Researcher: The target is a helix-turn-helix protein from Microbacterium: MATEVETRDEIEWLSPQQVADMLPGGVTVGKLERWRRLGGGPIFHKFGKTVAYLRSEVIDYIRQTACRSTSEAWTRARRSR

The starting antibody Fv, numbered sequentially along each chain, is: VH: QVQLVESGGVVVQPGGSLRLSCAASGFTFSDYLMHWVRQAPGKGLEWVSLITWDSSEIHYSDSVKGRFTISRDNSKNSLYLQMNSLRTEDTALYYCAKGTPQYANPGYMDAWGQGTLVTVSS VL: QSVLTQPPSASGTPGQRVTISCSGSSANLGIFNVNWYQHLPGTAPKLLIYSNSYRPSGVPDRFSGSKSGTSASLAISGLQSEDEADYYCAALEDNGNWVFGGGTKLTVL

Computed backbone of the complex, before any changes:
Amino acid sequence: MATEVETRDEIEWLSPQQVADMLPGGVTVGKLERWRRLGGGPIFHKFGKTVAYLRSEVIDYIRQTACRSTSEAWTRARRSR
Amino acid sequence: QVQLVESGGVVVQPGGSLRLSCAASGFTFSDYLMHWVRQAPGKGLEWVSLITWDSSEIHYSDSVKGRFTISRDNSKNSLYLQMNSLRTEDTALYYCAKGTPQYANPGYMDAWGQGTLVTVSS
Amino acid sequence: QSVLTQPPSASGTPGQRVTISCSGSSANLGIFNVNWYQHLPGTAPKLLIYSNSYRPSGVPDRFSGSKSGTSASLAISGLQSEDEADYYCAALEDNGNWVFGGGTKLTVL
């Protein structure tokens, strides 16, 4: 029997790889790990040893950091790699 | 509960050396990246150095690189700053600050000591 | 000069809204979040805003932050005399260093 999952206020957990895929080219899981060590990148959370990111907090980071006028260029650059 | 107590600030001559200490309590010191930050008289805050929990990564501001050495002793819950070739521009109140934890939520400098005053004058 | 540029001073009267700007570069604010610190003379600095816009427990909601590209802003609404202090933005740089802005002295008239 499937358990109904309650979703509220954009509660969606992302892995470091999923976050790296959302960011402009050149951001790897390794780079995200270094940012977590130094404290400058997107907000992250720990569940035991597992690192997870809240999607809403990653979107806030993207909106406040990325230049919107270059968002299409970033998408094409990632696909051409 | 979290306490950081700096010590060792004194009056020294230009060209001299001095070692600052910071005693930590109220948290698991060995989980945290630690910082030194200073404020010269009449000036703003200047970041000086950081050291990760395991001492594997260390960074210095350009103003102190080559003259200052940050270190830590996790068994004593202590952070240190060895200052060599001191200049009058190094006169400042020196703070230690608790930074990013190794395996917890995102860190920031959320706890600071009251500072220890270093005066470099002839 | 400071890597992060702030106006050296700002002022307002009680009840007003004041904003303090912080301008950086692609090597810092263009990649990394901004934090804001309040520094009352004779005390240790206090974290006001982390990760651009989030408030730690105990900081009133009249303090708010935002960032767009390489520019950030701290806003204080409902200004009170106790808000008279120095305010600093801070961020990580891509070389692994942290940097502070030059600071803004806020006077409550």
């Amino acid at each position: 029997m499937a358990t109904e999952v309650e979703t509220r206020d954009e509660i969606e957990w992302l892995s470091p790889q999923q976050v790296a895929d959302m960011l402009p080219g050149g951001v790897t899981v390794g780079k995200l790990e270094r940012w977590r060590r130094l404290g400058g990148g997107p907000i992250f959370h720990k569940f035991g040893k597992t690192v997870a990111y809240l999607r809403s907090e990653v979107i806030d980071y993207i909106r406040q950091t990325a230049c919107r006028s270059t968002s299409e260029a970033w998408t094409r650059a990632r696909r051409s790699r | 509960q979290v306490q950081l107590v700096e010590s060792g600030g004194v009056v020294v001559q230009p060209g001299g050396s001095l070692r600052l200490s910071c005693a930590a309590s109220g948290f698991t010191f060995s989980d945290y990246l630690m910082h030194w930050v200073r404020q010269a008289p009449g000036k703003g805050l200047e970041w000086v150095s950081l050291i990760t929990w395991d001492s594997s990564e260390i960074h210095y501001s350009d103003s102190v690189k080559g003259r200052f050495t940050i270190s830590r002793d996790n068994s004593k819950n202590s952070l240190y700053l060895q200052m060599n070739s001191l200049r009058t521009e190094d006169t400042a109140l020196y703070y230690c600050a608790k930074g990013t934890p190794q395996y917890a939520n995102p860190g920031y400098m959320d706890a600071w000591g009251q500072g220890t005053l270093v005066t470099v004058s002839s | 000069q400071s890597v992060l540029t702030q106006p050296p001073s700002a002022s307002g009267t009680p009840g007003q809204r004041v904003t303090i700007s912080c301008s950086g570069s692609s090597a810092n604010l263009g990649i990394f979040n901004v934090n804001w610190y309040q520094h009352l003379p004779g005390t240790a600095p206090k974290l006001l805003i982390y990760s651009n816009s989030y408030r730690p427990s105990g900081v009133p909601d009249r303090f708010s932050g935002s960032k767009s590209g390489t520019s950030a802003s701290l806003a204080i609404s409902g200004l009170q005399s106790e808000d008279e202090a120095d305010y600093y933005c801070a961020a990580l740089e891509d070389n692994g260093n942290w940097v502070f802005g030059g600071g803004t002295k806020l006077t409550v008239l």

Modeller: All structures and outcomes here are computed; none is measured.

Researcher: Round 1 makes the replacements heavy Asn105→Glu, light Tyr54→Arg and light Leu92→Ser. Asn105 grazes target Phe44, Tyr54 rests on target Ile43, and Leu92 on target Leu38 and Gly40.

Modeller: It scores far below the starting design, which remains the incumbent. No reliable pose emerges; making two hydrophobic contacts polar may be the cost.

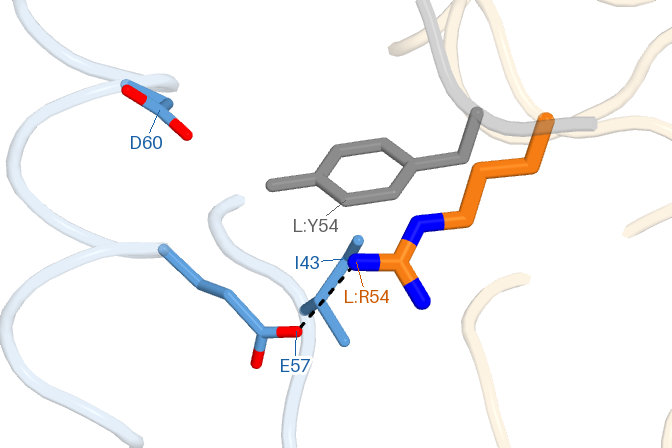
Light Tyr54→Arg near target Ile43, Glu57 and Asp60, with old side chain gray, new orange and target blue. Only one of the repeated predictions is pictured each time, with dashes for its possible hydrogen bonds; the description keeps to bonds found in a majority of the models.

Researcher: Round 2 tries heavy Glu57→Ile, heavy Tyr103→Ser and light Gly30→Asp. Glu57 salt-bridges target Arg34 and Arg37 and touches Leu38; Tyr103 meets target Lys46; Gly30 brushes target Thr65.

Modeller: These are predicted to impair binding. The pose is uncertain, but isoleucine cannot form those salt bridges.

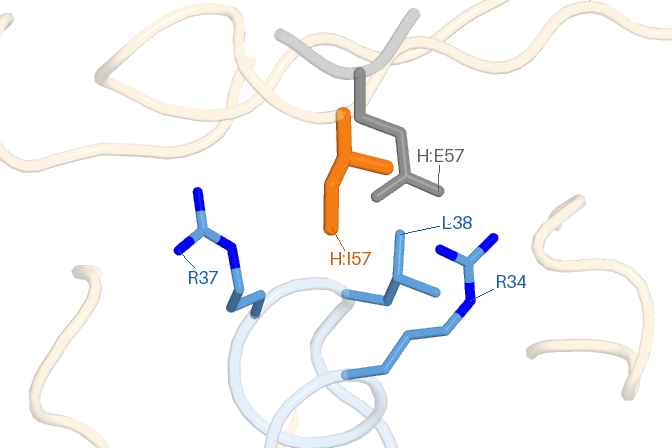
Heavy Glu57→Ile with target Arg34, Arg37 and Leu38.

Researcher: What about heavy Gln102→His, heavy Pro106→Glu and light Asn33→Asp? Gln102 skims target Lys46, Pro106 lies against target Phe44, and Asn33 hydrogen-bonds to the target's Gly40 and Gly41 backbone.

Modeller: Round 3 scores far below the incumbent, without a dependable pose. New carboxylates may be poorly accommodated against an uncharged loop.

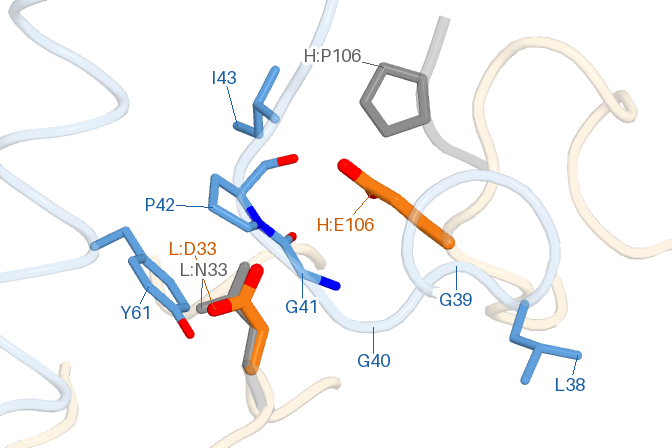
Light Asn33→Asp and heavy Pro106→Glu, overlaid on the incumbent's pose, near target Leu38 to Ile43.

Researcher: Round 4 has heavy Gln102→Asn and Tyr103→Glu, both beside target Lys46, and light Asn33→Ala, at target Gly40 and Gly41.

Modeller: Predicted to bind more tightly, it becomes the incumbent. Asn102 gains a backbone hydrogen bond with target Lys46, which Glu103 only grazes. Ala33 keeps the Gly40 backbone bond but loses Gly41, so the amide seems dispensable. Heavy Pro106's Phe44 contact and light Asn52's hydrogen bond to target Gln64 also go, so contacts hardly explain the gain.

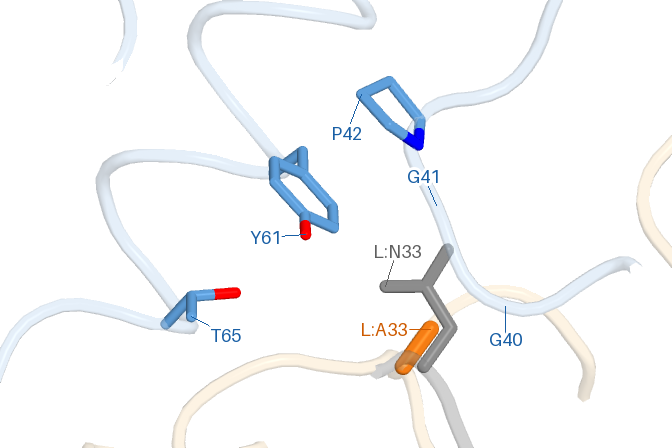
Light Asn33→Ala with target Gly40, Gly41 and Pro42.

Researcher: Round 5 brings heavy Asp54→Thr, Glu57→Ser and Glu103→Gly. Asp54 now pairs with target Arg37, Glu57 with Arg34, and Glu103 makes only glancing contacts.

Modeller: It scores far below the incumbent and finds no convincing pose. Stripping both acids from the arginines is the likely cause.

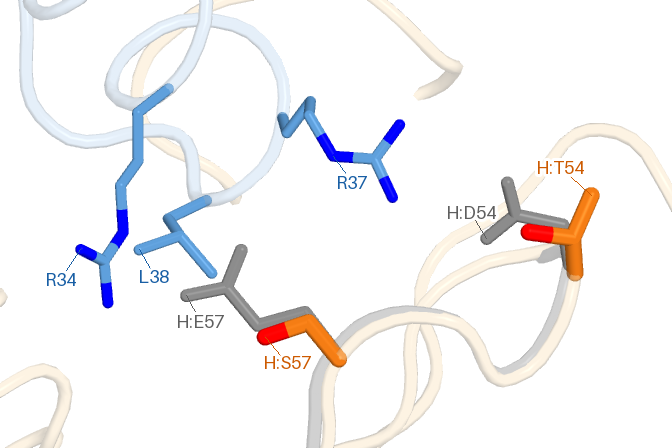
Heavy Glu57→Ser and Asp54→Thr, overlaid on the incumbent's pose, with target Arg34, Arg37 and Leu38.

Researcher: Round 6 combines heavy Asp54→Phe, light Gly30→Ser and light Ser53→Lys. The old residues respectively salt-bridge target Arg37, brush Thr65 and hydrogen-bond to Gln64.

Modeller: The variant is predicted to bind more weakly. Ser30 gains a backbone hydrogen bond with target Trp74, and Lys53 a salt bridge with Asp60. But Phe54 holds no lasting contact and heavy Ser56 releases Arg37. Those losses apparently dominate, although heavy Glu57 reaches Arg37 instead.

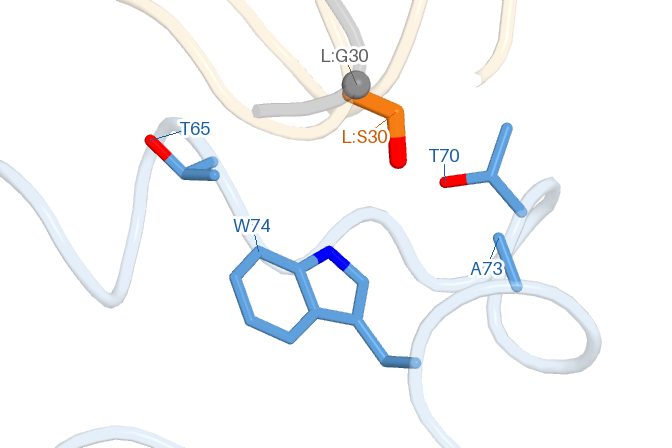
Light Gly30→Ser with target Thr65, Thr70, Ala73 and Trp74.

Researcher: Round 7 tries heavy Leu33→Ile, heavy Gly107→Asp and light Leu92→Phe. Both leucines contact target Leu38; Gly107 bonds to target Gly39, backbone to backbone.

Modeller: It scores far below the incumbent, with no trustworthy pose. Added bulk may crowd this close approach to the target's glycine loop.

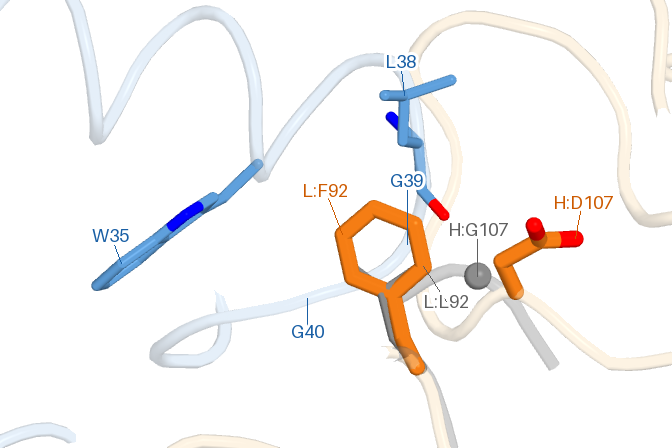
Light Leu92→Phe and heavy Gly107→Asp with target Trp35, Leu38, Gly39 and Gly40.

Researcher: And heavy His59→Val, heavy Asn105→Pro and light Gly30→Asn in round 8? The originals only skim the target, at Arg34 and Leu38, Phe44, and Thr65 respectively.

Modeller: They are predicted to impair binding greatly, leaving the pose unresolved. Such faint contacts don't explain it; proline might distort CDR-H3.

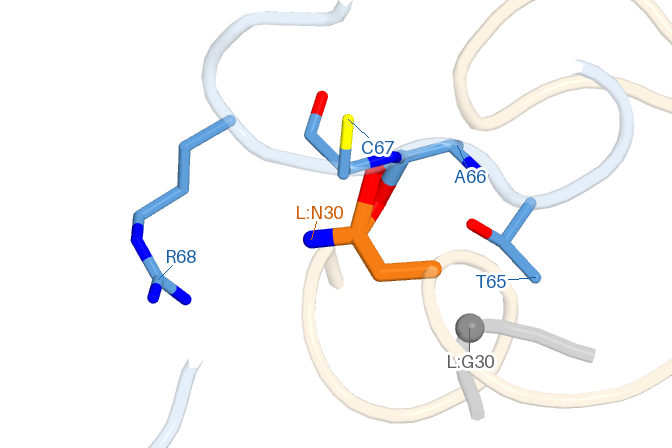
Light Gly30→Asn with target Thr65, Ala66, Cys67 and Arg68.

Researcher: Round 9 makes heavy Glu57→Asn, light Asn52→Ser and light Tyr54→Arg. Glu57 pairs with target Arg34, Asn52 touches target Gln64, and Tyr54 covers target Ile43 and Glu57 while hydrogen-bonding to Asp60.

Modeller: This scores far below the incumbent, with no credible pose. Arginine might seem suited to the target's acids, but the ring and a salt bridge disappear together, and either could matter.

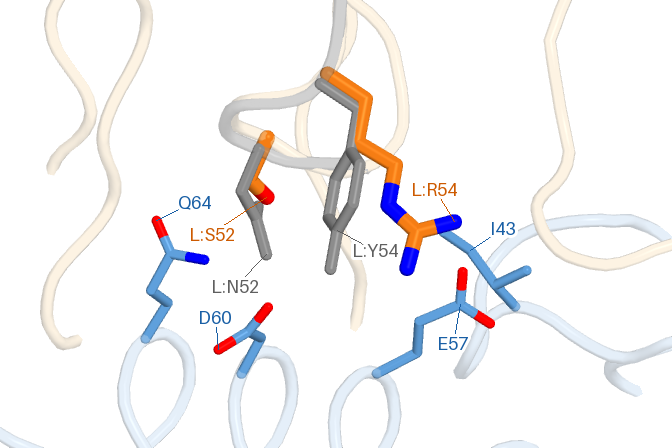
Light Tyr54→Arg and Asn52→Ser, overlaid on the incumbent's pose, with target Ile43, Glu57, Asp60 and Gln64.

Researcher: Round 10 has heavy Thr100→Asn, Asn102→Gln and Glu103→Tyr. Thr100 grazes target Arg36 to Gly39; the others sit by target Lys46.

Modeller: It scores level with the incumbent, which stays. Asn100 bonds to target Arg36's backbone, Gln102 loses the Lys46 bond, and Tyr103 leans on Lys46 again. With two round 4 replacements undone, light Ala33 may explain that earlier gain, unless Asn100 compensates.

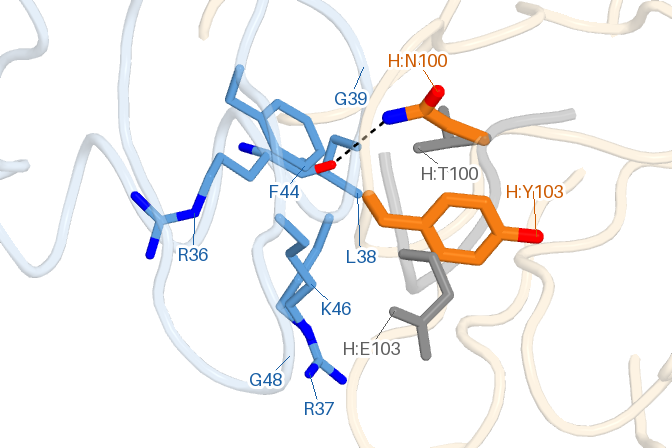
Heavy Thr100→Asn and Glu103→Tyr with target Arg36 to Gly39, Phe44 and Lys46.

Researcher: Round 11 tries heavy Leu33→Ala, Trp53→Asp and Thr100→Phe. Leu33 contacts target Leu38, Trp53 lies along Arg37, and Thr100 skims that stretch.

Modeller: This is predicted to improve binding and becomes the incumbent. Asp53 salt-bridges target Arg37, while Ala33 and Phe100 make little contact. Heavy Asn102 gains a backbone bond with target Phe44 and contact with Gly39, though some packing elsewhere goes. Charge pairing plausibly helps, but no replacement is isolated.

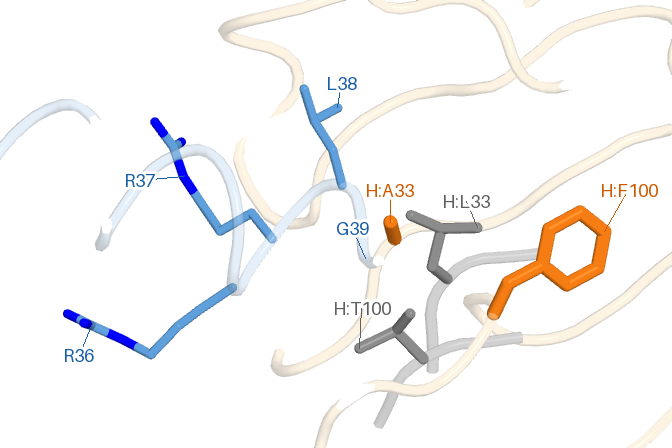
Heavy Thr100→Phe and Leu33→Ala with target Arg36 to Gly39.

Researcher: Round 12 brings heavy Asp53→Asn, light Gly30→Phe and light Ala33→Gly, where the incumbent pairs with target Arg37, brushes Thr65 and bonds to Gly40, respectively.

Modeller: It is predicted to bind much more weakly. Asn53 and Gly33 lose their hold on the target, and Phe30 still only brushes Thr65. Asparagine lacks the charge, and glycine may loosen CDR-L1.

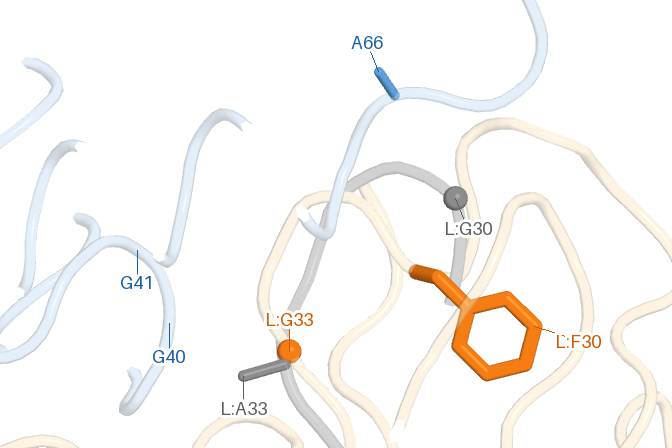
Light Ala33→Gly and Gly30→Phe with target Gly40, Gly41 and Ala66.

Researcher: What of heavy Thr52→Ile, heavy Asn102→Gln and light Leu92→Tyr? Thr52 grazes target Arg37 and Leu38, Asn102 bonds to the target's Pro42 and Phe44 backbone, and Leu92 meets target Leu38.

Modeller: Round 13 scores far below the incumbent, without a settled pose. All three are larger, suggesting crowding. Glutamine was tolerated in round 10, but position 102 is now more enclosed.

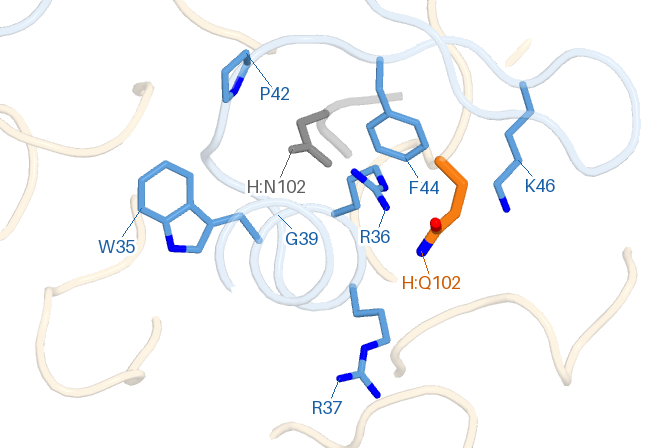
Heavy Asn102→Gln, overlaid on the incumbent's pose, with target Gly39, Pro42, Phe44 and Lys46.

Researcher: Round 14 combines heavy Glu103→Tyr, light Ser51→Leu and light Asn52→Gln. The originals rest on target Phe44, Ile43 and Gln64 respectively.

Modeller: It scores far below the incumbent. Each keeps its partner, but light Ala33 loses its bond to target Gly40. The larger CDR-L2 side chains may displace the light chain.

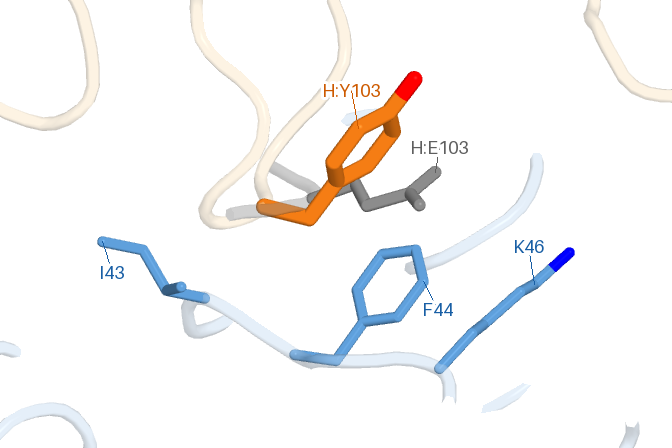
Heavy Glu103→Tyr with target Ile43, Phe44 and Lys46.

Researcher: Round 15 has heavy Asp53→Trp, heavy Glu103→Leu and light Ile31→Thr. Asp53 pairs with target Arg37, Glu103 touches Phe44, and Ile31 has a backbone hydrogen bond with Tyr61.

Modeller: Predicted binding is impaired. Thr31 keeps its bond and adds target Trp35, and Leu103 adds Lys46. Trp53 merely lies against Arg37, so the lost salt bridge is a likely cause.

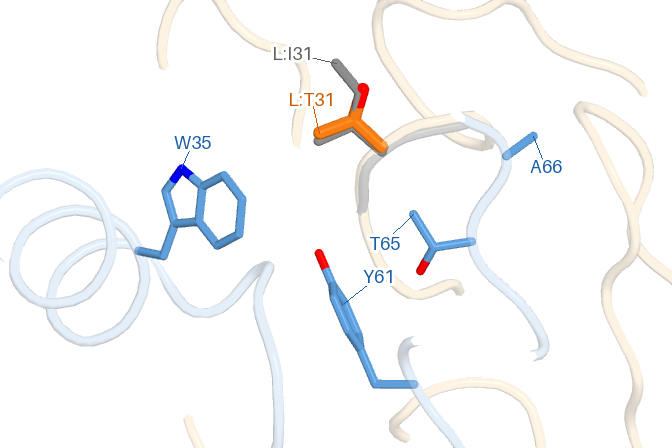
Light Ile31→Thr with target Trp35, Tyr61, Thr65 and Ala66.

Researcher: Round 16 tries heavy Glu103→Leu, Met109→Ala and Asp110→Asn. Only Glu103 consistently touches the target, at Phe44.

Modeller: It scores about even with the incumbent, which stays. Leu103 contacts target Phe44 and His45; the others remain off the interface. Position 103 seems not to need charge, pointing to Trp53 or Thr31 for round 15's decline.

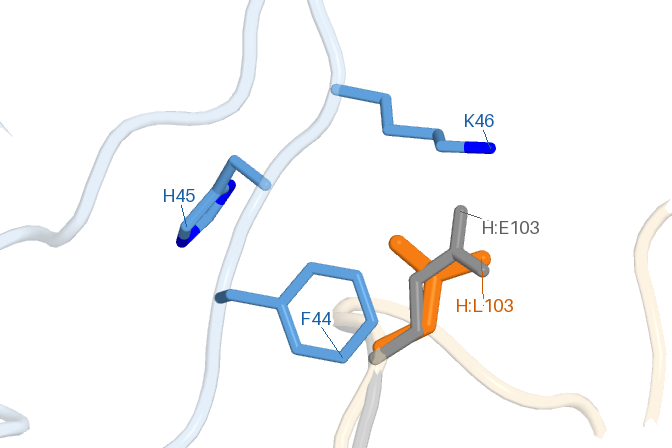
Heavy Glu103→Leu with target Phe44, His45 and Lys46.

Researcher: Which design is best overall?

Modeller: The round 11 design, which also carries round 4's replacements. It scores far above the start, with a confidently predicted interface: VH: QVQLVESGGVVVQPGGSLRLSCAASGFTFSDYAMHWVRQAPGKGLEWVSLITDDSSEIHYSDSVKGRFTISRDNSKNSLYLQMNSLRTEDTALYYCAKGFPNEANPGYMDAWGQGTLVTVSS VL: QSVLTQPPSASGTPGQRVTISCSGSSANLGIFAVNWYQHLPGTAPKLLIYSNSYRPSGVPDRFSGSKSGTSASLAISGLQSEDEADYYCAALEDNGNWVFGGGTKLTVL

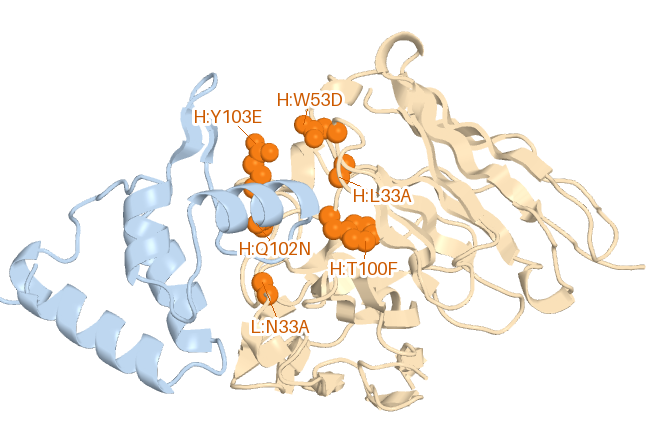
The final complex, target pale blue and binder pale orange, with side chains differing from the start as orange spheres.

Researcher: What does this target want from a binder?

Modeller: The predictions favor acids at heavy 53, 54 and 57, facing target Arg37 and Arg34. They favor hydrophobic cover: heavy Leu50 and light Leu92 on target Leu38, light Phe32 on Trp35, and light Tyr54 on Ile43. Along target Gly40 to Phe44, they favor compact residues making backbone hydrogen bonds: light Ala33, heavy Asn102 and heavy Ala104. Heavy 103 appears tolerant.

Since replacements came in groups, the cautions are inferences: avoid neutralizing those acids, putting arginine at light 54, or crowding the target's glycine loop with bulk or charge.